# Fitting a minibinder to a Colletotrichum cell wall protein

A site rich in leucine, isoleucine and proline poses an awkward chemical problem. These side chains offer no charges or hydrogen bonds to steer a partner into place, yet a binder has to settle on them in one orientation. Here the site belongs to a cell wall protein from the fungus Colletotrichum, and the partner is a three-helix minibinder of 77 residues.

Target sequence: MRFSSIIAGFAALSASSATPVPISFLPFGNLPSQSSTGASIIANLDTLQGSILKLTTTLNGLDYTTGNSLSANNIQKLPAVLLNTIGLNSASSSTLLDAKALTLALNSTDSTAIVNKLTNEIQPALKTVTDMLNKAKTSGIVALLTPLGQTDYLKLIQTNLGGLGTALSPYIDTTSQSGLTGVTATLNNLLKATVNVYTS

Starting binder: SDADEPVAEEFAQFMKDFLEDLKEVLKGSGGDDGRILRRFIRKLERVIPRFEKYVADNPGATNTQNILAFIEMARND

Backbone model:
Amino acid sequence: MRFSSIIAGFAALSASSATPVPISFLPFGNLPSQSSTGASIIANLDTLQGSILKLTTTLNGLDYTTGNSLSANNIQKLPAVLLNTIGLNSASSSTLLDAKALTLALNSTDSTAIVNKLTNEIQPALKTVTDMLNKAKTSGIVALLTPLGQTDYLKLIQTNLGGLGTALSPYIDTTSQSGLTGVTATLNNLLKATVNVYTS
Amino acid sequence: SDADEPVAEEFAQFMKDFLEDLKEVLKGSGGDDGRILRRFIRKLERVIPRFEKYVADNPGATNTQNILAFIEMARND
């Protein structure tokens, strides 16, 4: 077992991170700089969900067995963890910026669709990835990443998703306001708890 | 190979390759995202040469010792 084998494995495992362009540079991530709409918000939430699942997949490949934290298996996957965290931040930032660029009230169909996407798809995905991020931290697996910016990107993700409720609230219809407030508070609290784990 | 192979040099090259990946991501990054990433790139640019010197000065260090030393250098930089 050698780091040269680890480097080859890193290239293979980080194929999605070897082109770790922020999602805003991929065909979808290059959404036109047109007016924000309910459809563009949903499209950004779809990308956000994909970014969460990509990070979850990488974290699921780590070996959490006691004593294996700095194993070759884990070390070779750490760049992908950081790069996918950066990608998740980019998707969260794009979603917040899209929401902030809204100019017209969203109809009830779009309002309901956005709150449902957040509640039924984003929230469970974020719960899973934050649980895994917490486990990776407490297991010592991500010790290399902490001084390399993992915590800083988690704080940015919290700021972006924590700000989403405030950005959407002026445009979401009245009947969806309570759902928006509830789900965006939950997303913020999940990330705040993980930031606290990474800062302790 | 054998148990005494120079794993630390391979780890240093691994971190150099990762640094180049981060620089590629930086080309598409702006705002707070870009500032944070640029800081980490600069940190890696400082830490990697220090780590290479550490490895040269400590030929008996284990793979785990070398990785922990890198982490500590990055924390203190």
């Amino acid at each position: 077992m050698r780091f040269s084998s680890i480097i080859a494995g890193f290239a293979a495992l980080s194929a999605s991170s070897a082109t770790p362009v922020p999602i805003s540079f991929l065909p979808f991530g290059n959404l036109p700089s047109q007016s924000s709409t309910g459809a563009s918000i949903i499209a950004n939430l779809d990308t956000l969900q994909g970014s969460i699942l990509k990070l979850t997949t990488t974290l699921n490949g780590l070996d959490y067995t006691t004593g294996n934290s700095l194993s070759a298996n884990n070390i070779q996957k750490l760049p992908a963890v950081l790069l996918n965290t950066i990608g998740l931040n980019s998707a969260s930032s794009s979603t917040l910026l899209d929401a902030k660029a809204l100019t017209l009230a969203l109809n009830s169909t779009d309002s309901t669709a956005i709150v449902n996407k957040l509640t039924n798809e984003i929230q469970p995905a974020l719960k899973t990835v934050t649980d895994m991020l917490n486990k990776a931290k407490t297991s010592g697996i991500v010790a290399l990443l902490t001084p390399l910016g993992q915590t800083d990107y988690l704080k940015l993700i919290q700021t972006n998703l924590g700000g989403l409720g405030t950005a959407l609230s002026p445009y979401i219809d009245t009947t969806s306001q309570s759902g928006l407030t509830g789900v965006t508070a939950t997303l913020n609290n999940l990330l705040k708890a993980t930031v606290n784990v990474y800062t302790s | 190979s054998d148990a005494d192979e120079p794993v630390a040099e391979e780890f240093a090259q691994f971190m150099k390759d990762f640094l180049e990946d981060l620089k590629e991501v930086l080309k598409g990054s702006g705002g707070d995202d870009g500032r944070i990433l640029r800081r980490f790139i600069r940190k890696l640019e400082r830490v990697i040469p220090r780590f290479e010197k550490y490895v040269a000065d400590n030929p008996g260090a284990t793979n785990t010792q070398n990785i922990l030393a890198f982490i500590e250098m990055a924390r203190n930089d």

Each step makes one substitution in the running best, which at first is the starting binder. All structures and outcomes come from computational predictions of the interface, and none is measured.

## The inner faces of the binder's helices

Problem 1: Would F11M leave this binder with a weaker grip on the target or a stronger one?

Solution: A weaker one, the prediction says. Phe11, on the binder's first helix, rests against target Phe3 and Ile75, and with methionine there is no reliable bound arrangement. Methionine is nonpolar but flexible, so the rigid ring may be what matters.

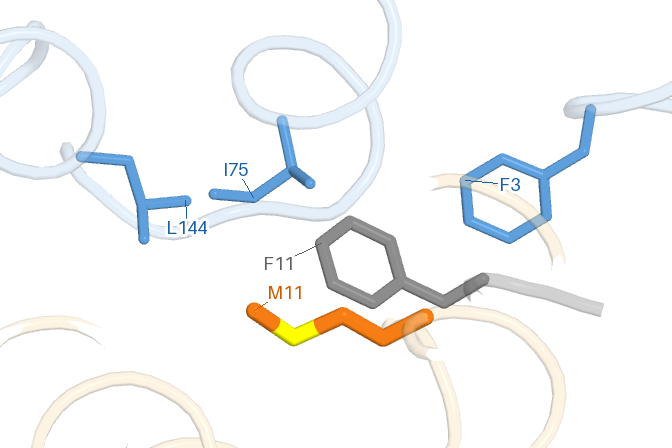
F11M, with the old side chain in gray, the new one in orange, and target Phe3, Ile75 and Leu144 in blue. Dashes in these pictures mark polar contacts in a single prediction; the text counts only contacts that most of the models share.

Problem 2: Where does L37I stand relative to the running best?

Solution: Behind it in predicted binding. Leu37, on the binder's second helix, only grazes target Ile86 and Tyr153, yet the isoleucine variant cannot be placed with confidence. Such light contacts do not explain the loss, though branching nearer the backbone might disturb the binder's own packing.

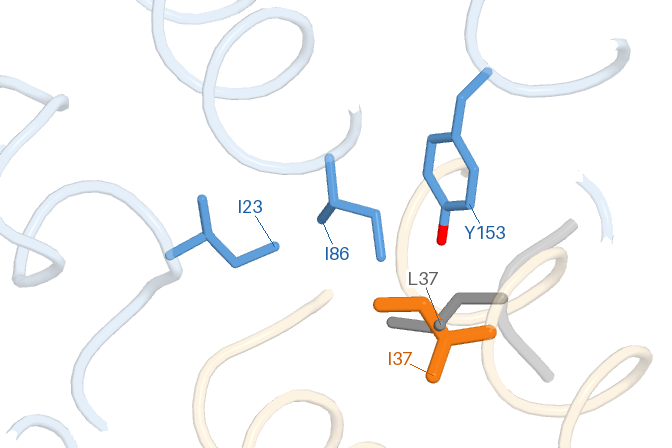
L37I with target Ile23, Ile86 and Tyr153.

Problem 3: How would F11R change the binder's engagement with the target?

Solution: It weakens the modelled engagement, and the binder's placement becomes uncertain. Arginine brings a positive charge to where the ring meets target Phe3 and Ile75, and these probably cannot compensate it for the water it would shed.

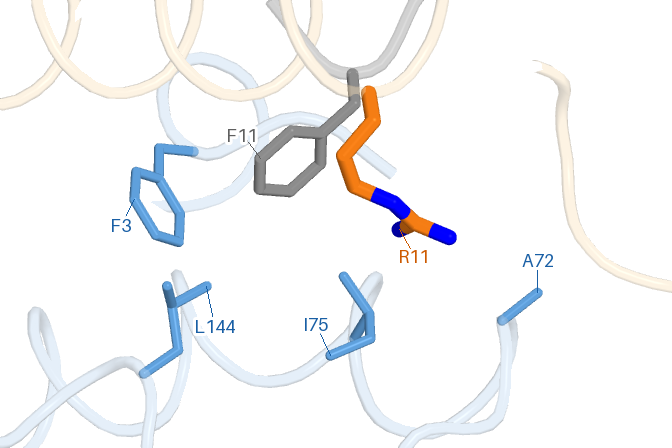
F11R with target Phe3, Ala72, Ile75 and Leu144.

Problem 4: Should F14K be considered a gain-of-binding variant?

Solution: No, it is predicted to lose binding. Binder Phe14, on the first helix, lies across target Ile6, Ile7, Phe10, Gln76 and Pro79. Lysine yields no dependable complex, plausibly because its charged tip suits this largely nonpolar patch poorly.

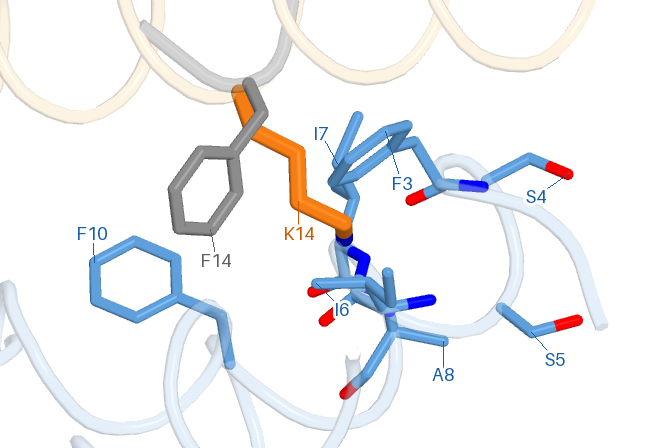
F14K laid onto the earlier design's pose, with target residues including Phe3, Ile6, Ile7 and Phe10.

Problem 5: What does I71Y do to affinity for the target?

Solution: Predicted affinity decreases. Ile71, on the binder's third helix, fits against target Ala143 and Leu144, while the tyrosine variant has no well-defined position on the target. The longer, hydroxyl-tipped ring may be too much for this space.

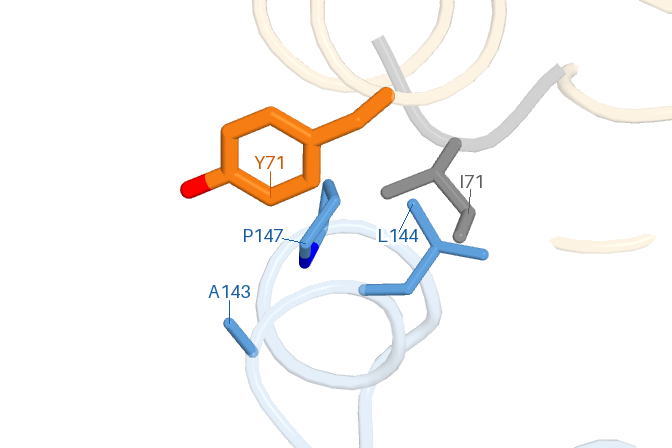
I71Y with target Ala143, Leu144 and Pro147.

Problem 6: True or false: F11E would outperform the running best.

Solution: False, it is expected to underperform, and the starting binder remains the running best. Glutamate replaces the ring beside target Phe3 and Ile75, and no convincing complex emerges. With both charges and a flexible nonpolar chain falling short, the position seems to need phenylalanine's shape as well as its oiliness.

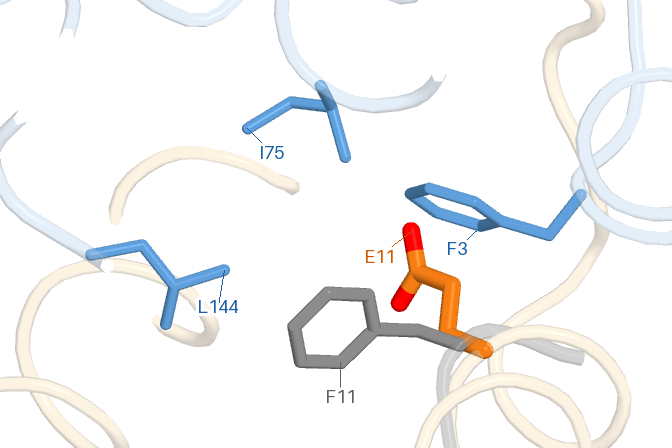
F11E laid onto the earlier design's pose, with target Phe3, Ile75 and Leu144.

## Contacts with the target's loops

Problem 7: With E5V, would the binder hold the target less tightly or more?

Solution: Far more tightly in the prediction, and E5V joins the running best. Glu5, in the binder's N-terminal loop, forms a salt bridge with target Arg2. Val5 instead sits against target Leu70, and the binder shifts. Its Asp4 gains a backbone-to-backbone hydrogen bond with target Ala72, and its Pro6 settles onto target Ala72 and Ile75.

In exchange, binder Glu10 and Phe11 stop packing against target Phe3, and binder Asp32 leaves target Leu156. A likely reading is that anchoring the loop through nonpolar and backbone contacts is worth much more than a salt bridge that competes with water.

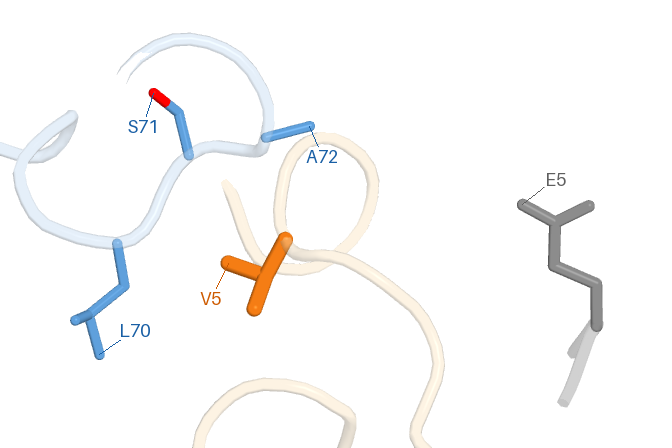
E5V, with the old binder laid onto the new pose, beside target Leu70, Ser71 and Ala72.

Problem 8: Where does F40L rank against the running best?

Solution: About level in predicted binding, so it is not kept. Phe40, on the binder's second helix, spans target Pro147, Leu148, Gly149 and Asp152. Leucine reaches only Leu148, and binder Leu44 loses touch with that same residue. The ring's wider reach apparently adds little.

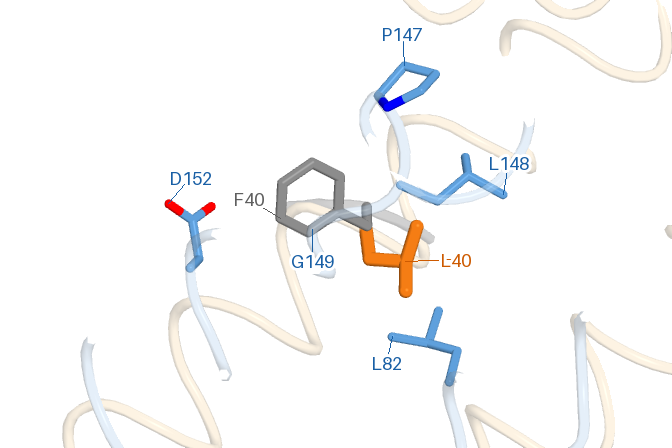
F40L with target Leu82, Pro147, Leu148, Gly149 and Asp152.

Problem 9: How would L68K alter engagement with the target?

Solution: It leaves computed engagement about the same, and the binder keeps Leu68. At this third-helix position, leucine and lysine both lean on target Leu70. Lysine's carbon chain can presumably supply the contact while its charge stays in water.

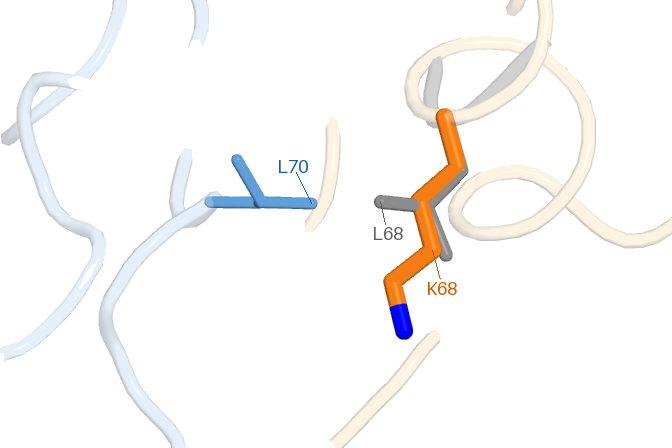
L68K beside target Leu70.

Problem 10: Does L68R count as a gain-of-binding variant?

Solution: No, the predicted effect is neutral, and leucine stays. Arginine also preserves the contact with target Leu70. Tolerance of both long, charged side chains suggests that binder position 68 is partly exposed.

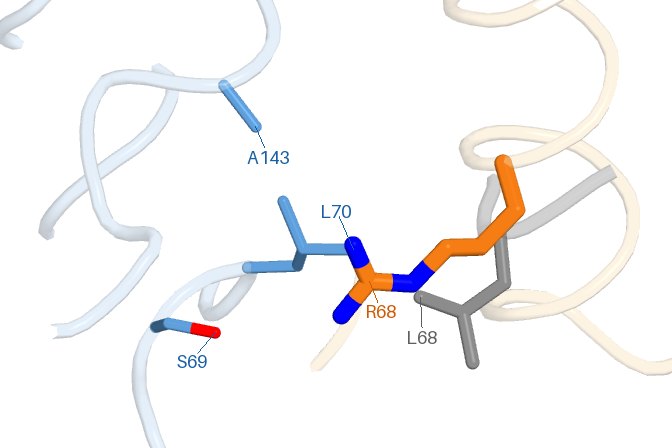
L68R with target Ser69, Leu70 and Ala143.

Problem 11: What is the effect of F40V on affinity?

Solution: Predicted affinity increases, and F40V is carried forward alongside E5V. Binder Val40 retains target Leu148 while giving up Pro147, Gly149 and Asp152, and binder Asp32 regains target Leu156.

Leucine at position 40 also touches only Leu148 but merely ties, so that contact cannot explain the gain. The more compact valine may let the second helix seat better, without pulling binder Leu44 off the target.

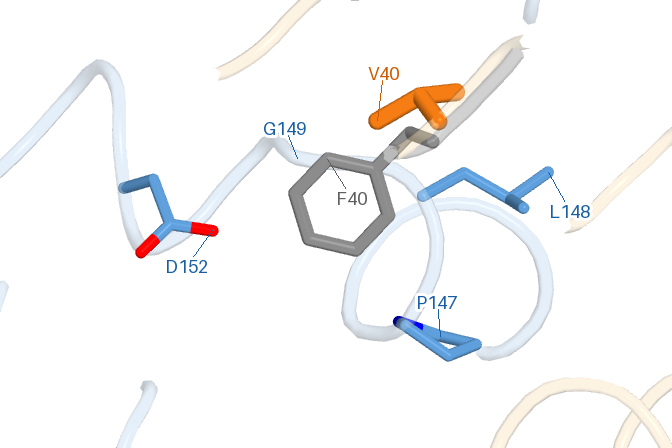
F40V with target Pro147, Leu148, Gly149 and Asp152.

## The target's helices and the interface rim

Problem 12: True or false: D33L would bind better than the running best.

Solution: False, the two are predicted to tie, so the binder keeps Asp33. This second-helix aspartate touches target Tyr153 and hydrogen bonds with it. Leucine trades those bonds for packing against target Ile86, Tyr153 and Leu156.

Elsewhere, binder Phe18 and Asp21 pick up target Leu83 and binder Leu37 meets target Tyr153, while binder Met15 loses target Leu144. The gains and losses appear to cancel.

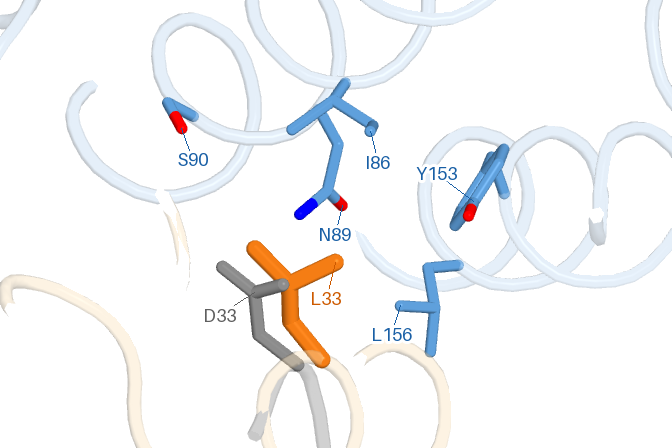
D33L with target Ile86, Asn89, Ser90, Tyr153 and Leu156.

Problem 13: Would I67V make for a better binder or a worse one?

Solution: Neither, by prediction, and it is set aside. Ile67, on the binder's third helix, contacts target Leu70, while valine contacts both Leu70 and Ile75. The two side chains are branched, nonpolar and only a carbon apart, so they probably do much the same job.

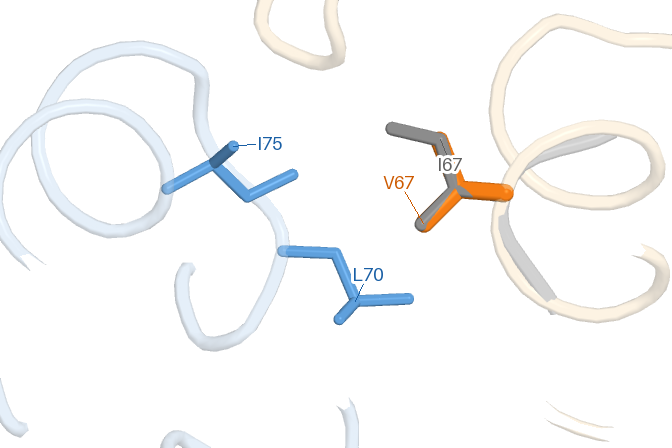
I67V with target Leu70 and Ile75.

Problem 14: Where does G28T place relative to the running best?

Solution: Level with it in modelled binding, so the binder retains Gly28. Neither glycine nor threonine makes a lasting target contact from this part of the first helix, which may be why the added side chain makes no difference.

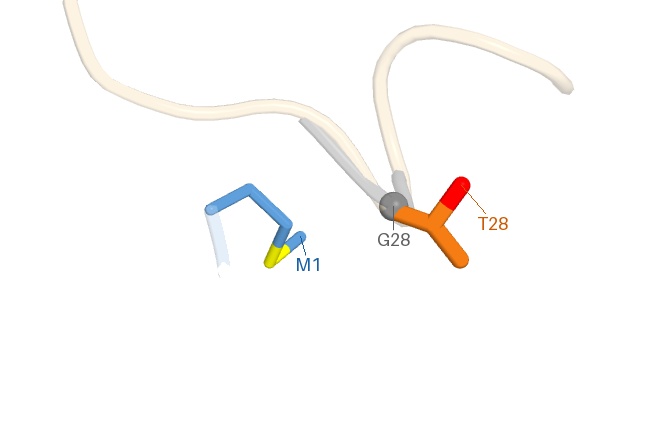
G28T with target Met1.

Problem 15: How would F14I affect the binder's hold on the target?

Solution: The predicted hold is essentially unchanged, and binder Phe14 stays. In the shifted pose its ring touches target Phe3, Ile75, Gln76 and Pro79, of which isoleucine keeps only Gln76. Meanwhile, binder Glu10 gains a hydrogen bond to Gln76, and binder Phe18 and Asp21 reach target Leu83, perhaps making up the difference.

Set beside the loss with lysine, this suggests that nonpolar character matters more here than a ring, although lysine is tested only in the earlier pose.

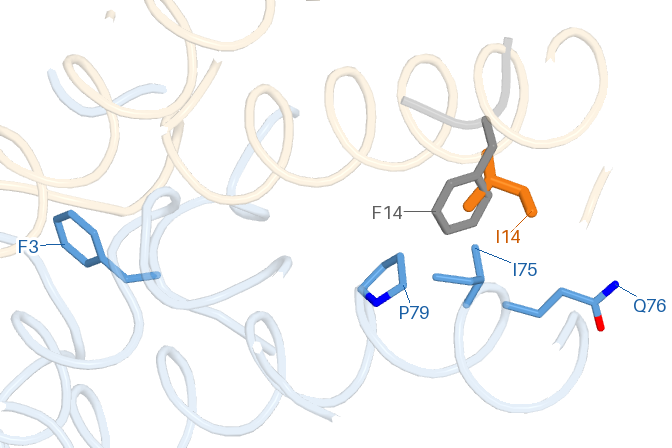
F14I with target Phe3, Ile75, Gln76 and Pro79.

Problem 16: Is F18L a gain-of-binding variant?

Solution: No, it is computed to be neutral and is not adopted. Phe18, on the binder's first helix, presses on target Pro79 and Leu82. Leucine keeps both and adds Leu83. Binder Leu37 gains target Tyr153, but binder Phe14 loses target Phe3 and Pro79, so the packing seems simply to be redistributed.

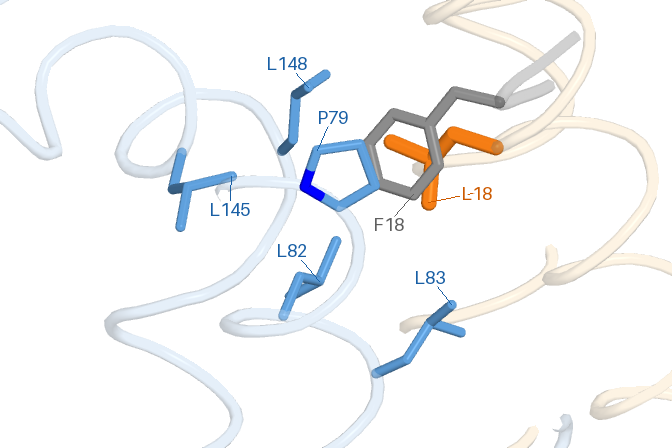
F18L with target Pro79, Leu82, Leu83, Leu145 and Leu148.

Problem 17: How does affinity respond to R75E?

Solution: There is no discernible effect on predicted affinity, and the binder keeps Arg75. Either side chain reaches from the third helix to target Pro147. Proline is uncharged, so this contact probably depends on the side chain's carbons, whatever the charge at its tip.

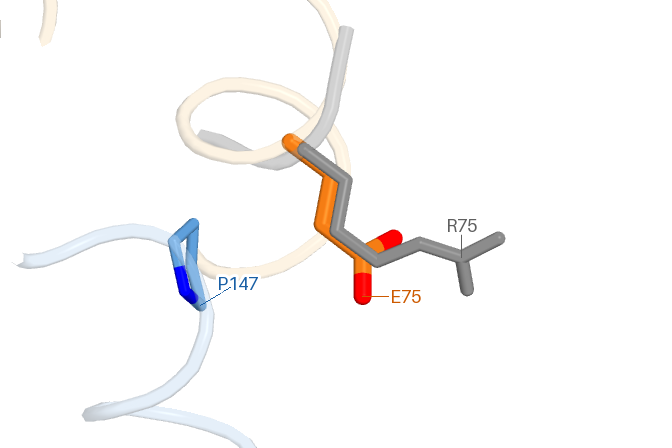
R75E beside target Pro147.

Problem 18: True or false: D17N would beat the running best.

Solution: False, a tie is predicted, and binder Asp17 remains. Neither aspartate nor its neutral counterpart, asparagine, holds a consistent target contact from this first-helix position. The charge appears to matter little to the interface.

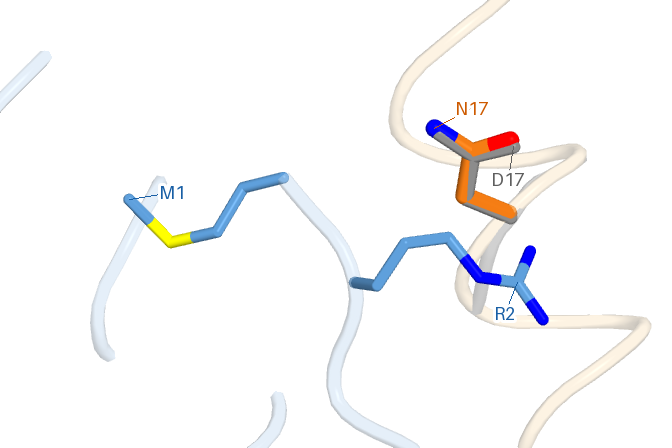
D17N with target Met1 and Arg2.

## The interface as a whole

The best design overall carries E5V and F40V, and its predicted binding is far better than the starting binder's. Its interface is modelled with confidence, though whether it really binds is unknown.

Final binder: SDADVPVAEEFAQFMKDFLEDLKEVLKGSGGDDGRILRRVIRKLERVIPRFEKYVADNPGATNTQNILAFIEMARND

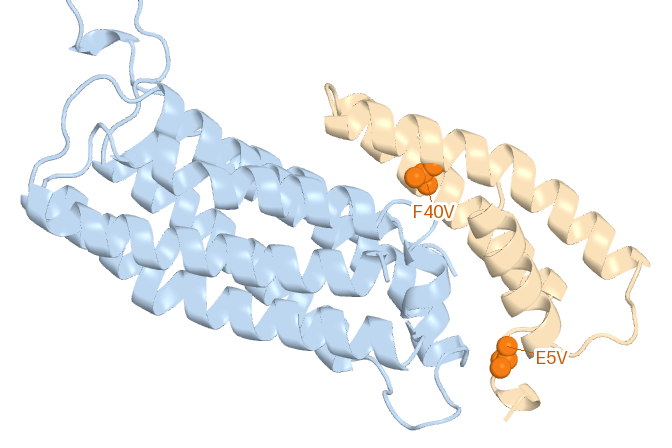
The final complex, with the target in pale blue, the binder in pale orange and the side chains changed by E5V and F40V as orange spheres.

What does this target want from a binder? The predictions favor a well-fitted nonpolar face with an anchored N-terminal loop. The largest gain comes with valine at binder position 5, against target Leu70, accompanied by binder Asp4 and Pro6 on target Ala72. At binder position 40, facing target Leu148, they favor compact valine over leucine or phenylalanine.

On the binder's first helix, they favor phenylalanine at position 11, which ends up against target Ile75 and Leu144. Positions 14 and 18 suit either phenylalanine or a branched nonpolar side chain. On the other helices, Leu37 is preferred to isoleucine, and Ile71 to tyrosine. The final model also includes a salt bridge from binder Arg39 to target Asp152 and a hydrogen bond from binder Lys43 to the backbone of target Pro147, though no step tests either.

The changes to avoid, all judged in the starting binder, are charge at position 11, lysine at 14, methionine at 11, isoleucine at 37 and a bulky tyrosine at 71. Binder positions 17, 28, 33, 67, 68 and 75 accept the substitutions tried without benefit. Overall, the predictions favor a side chain that fits its place, even when a larger one would touch more of the target.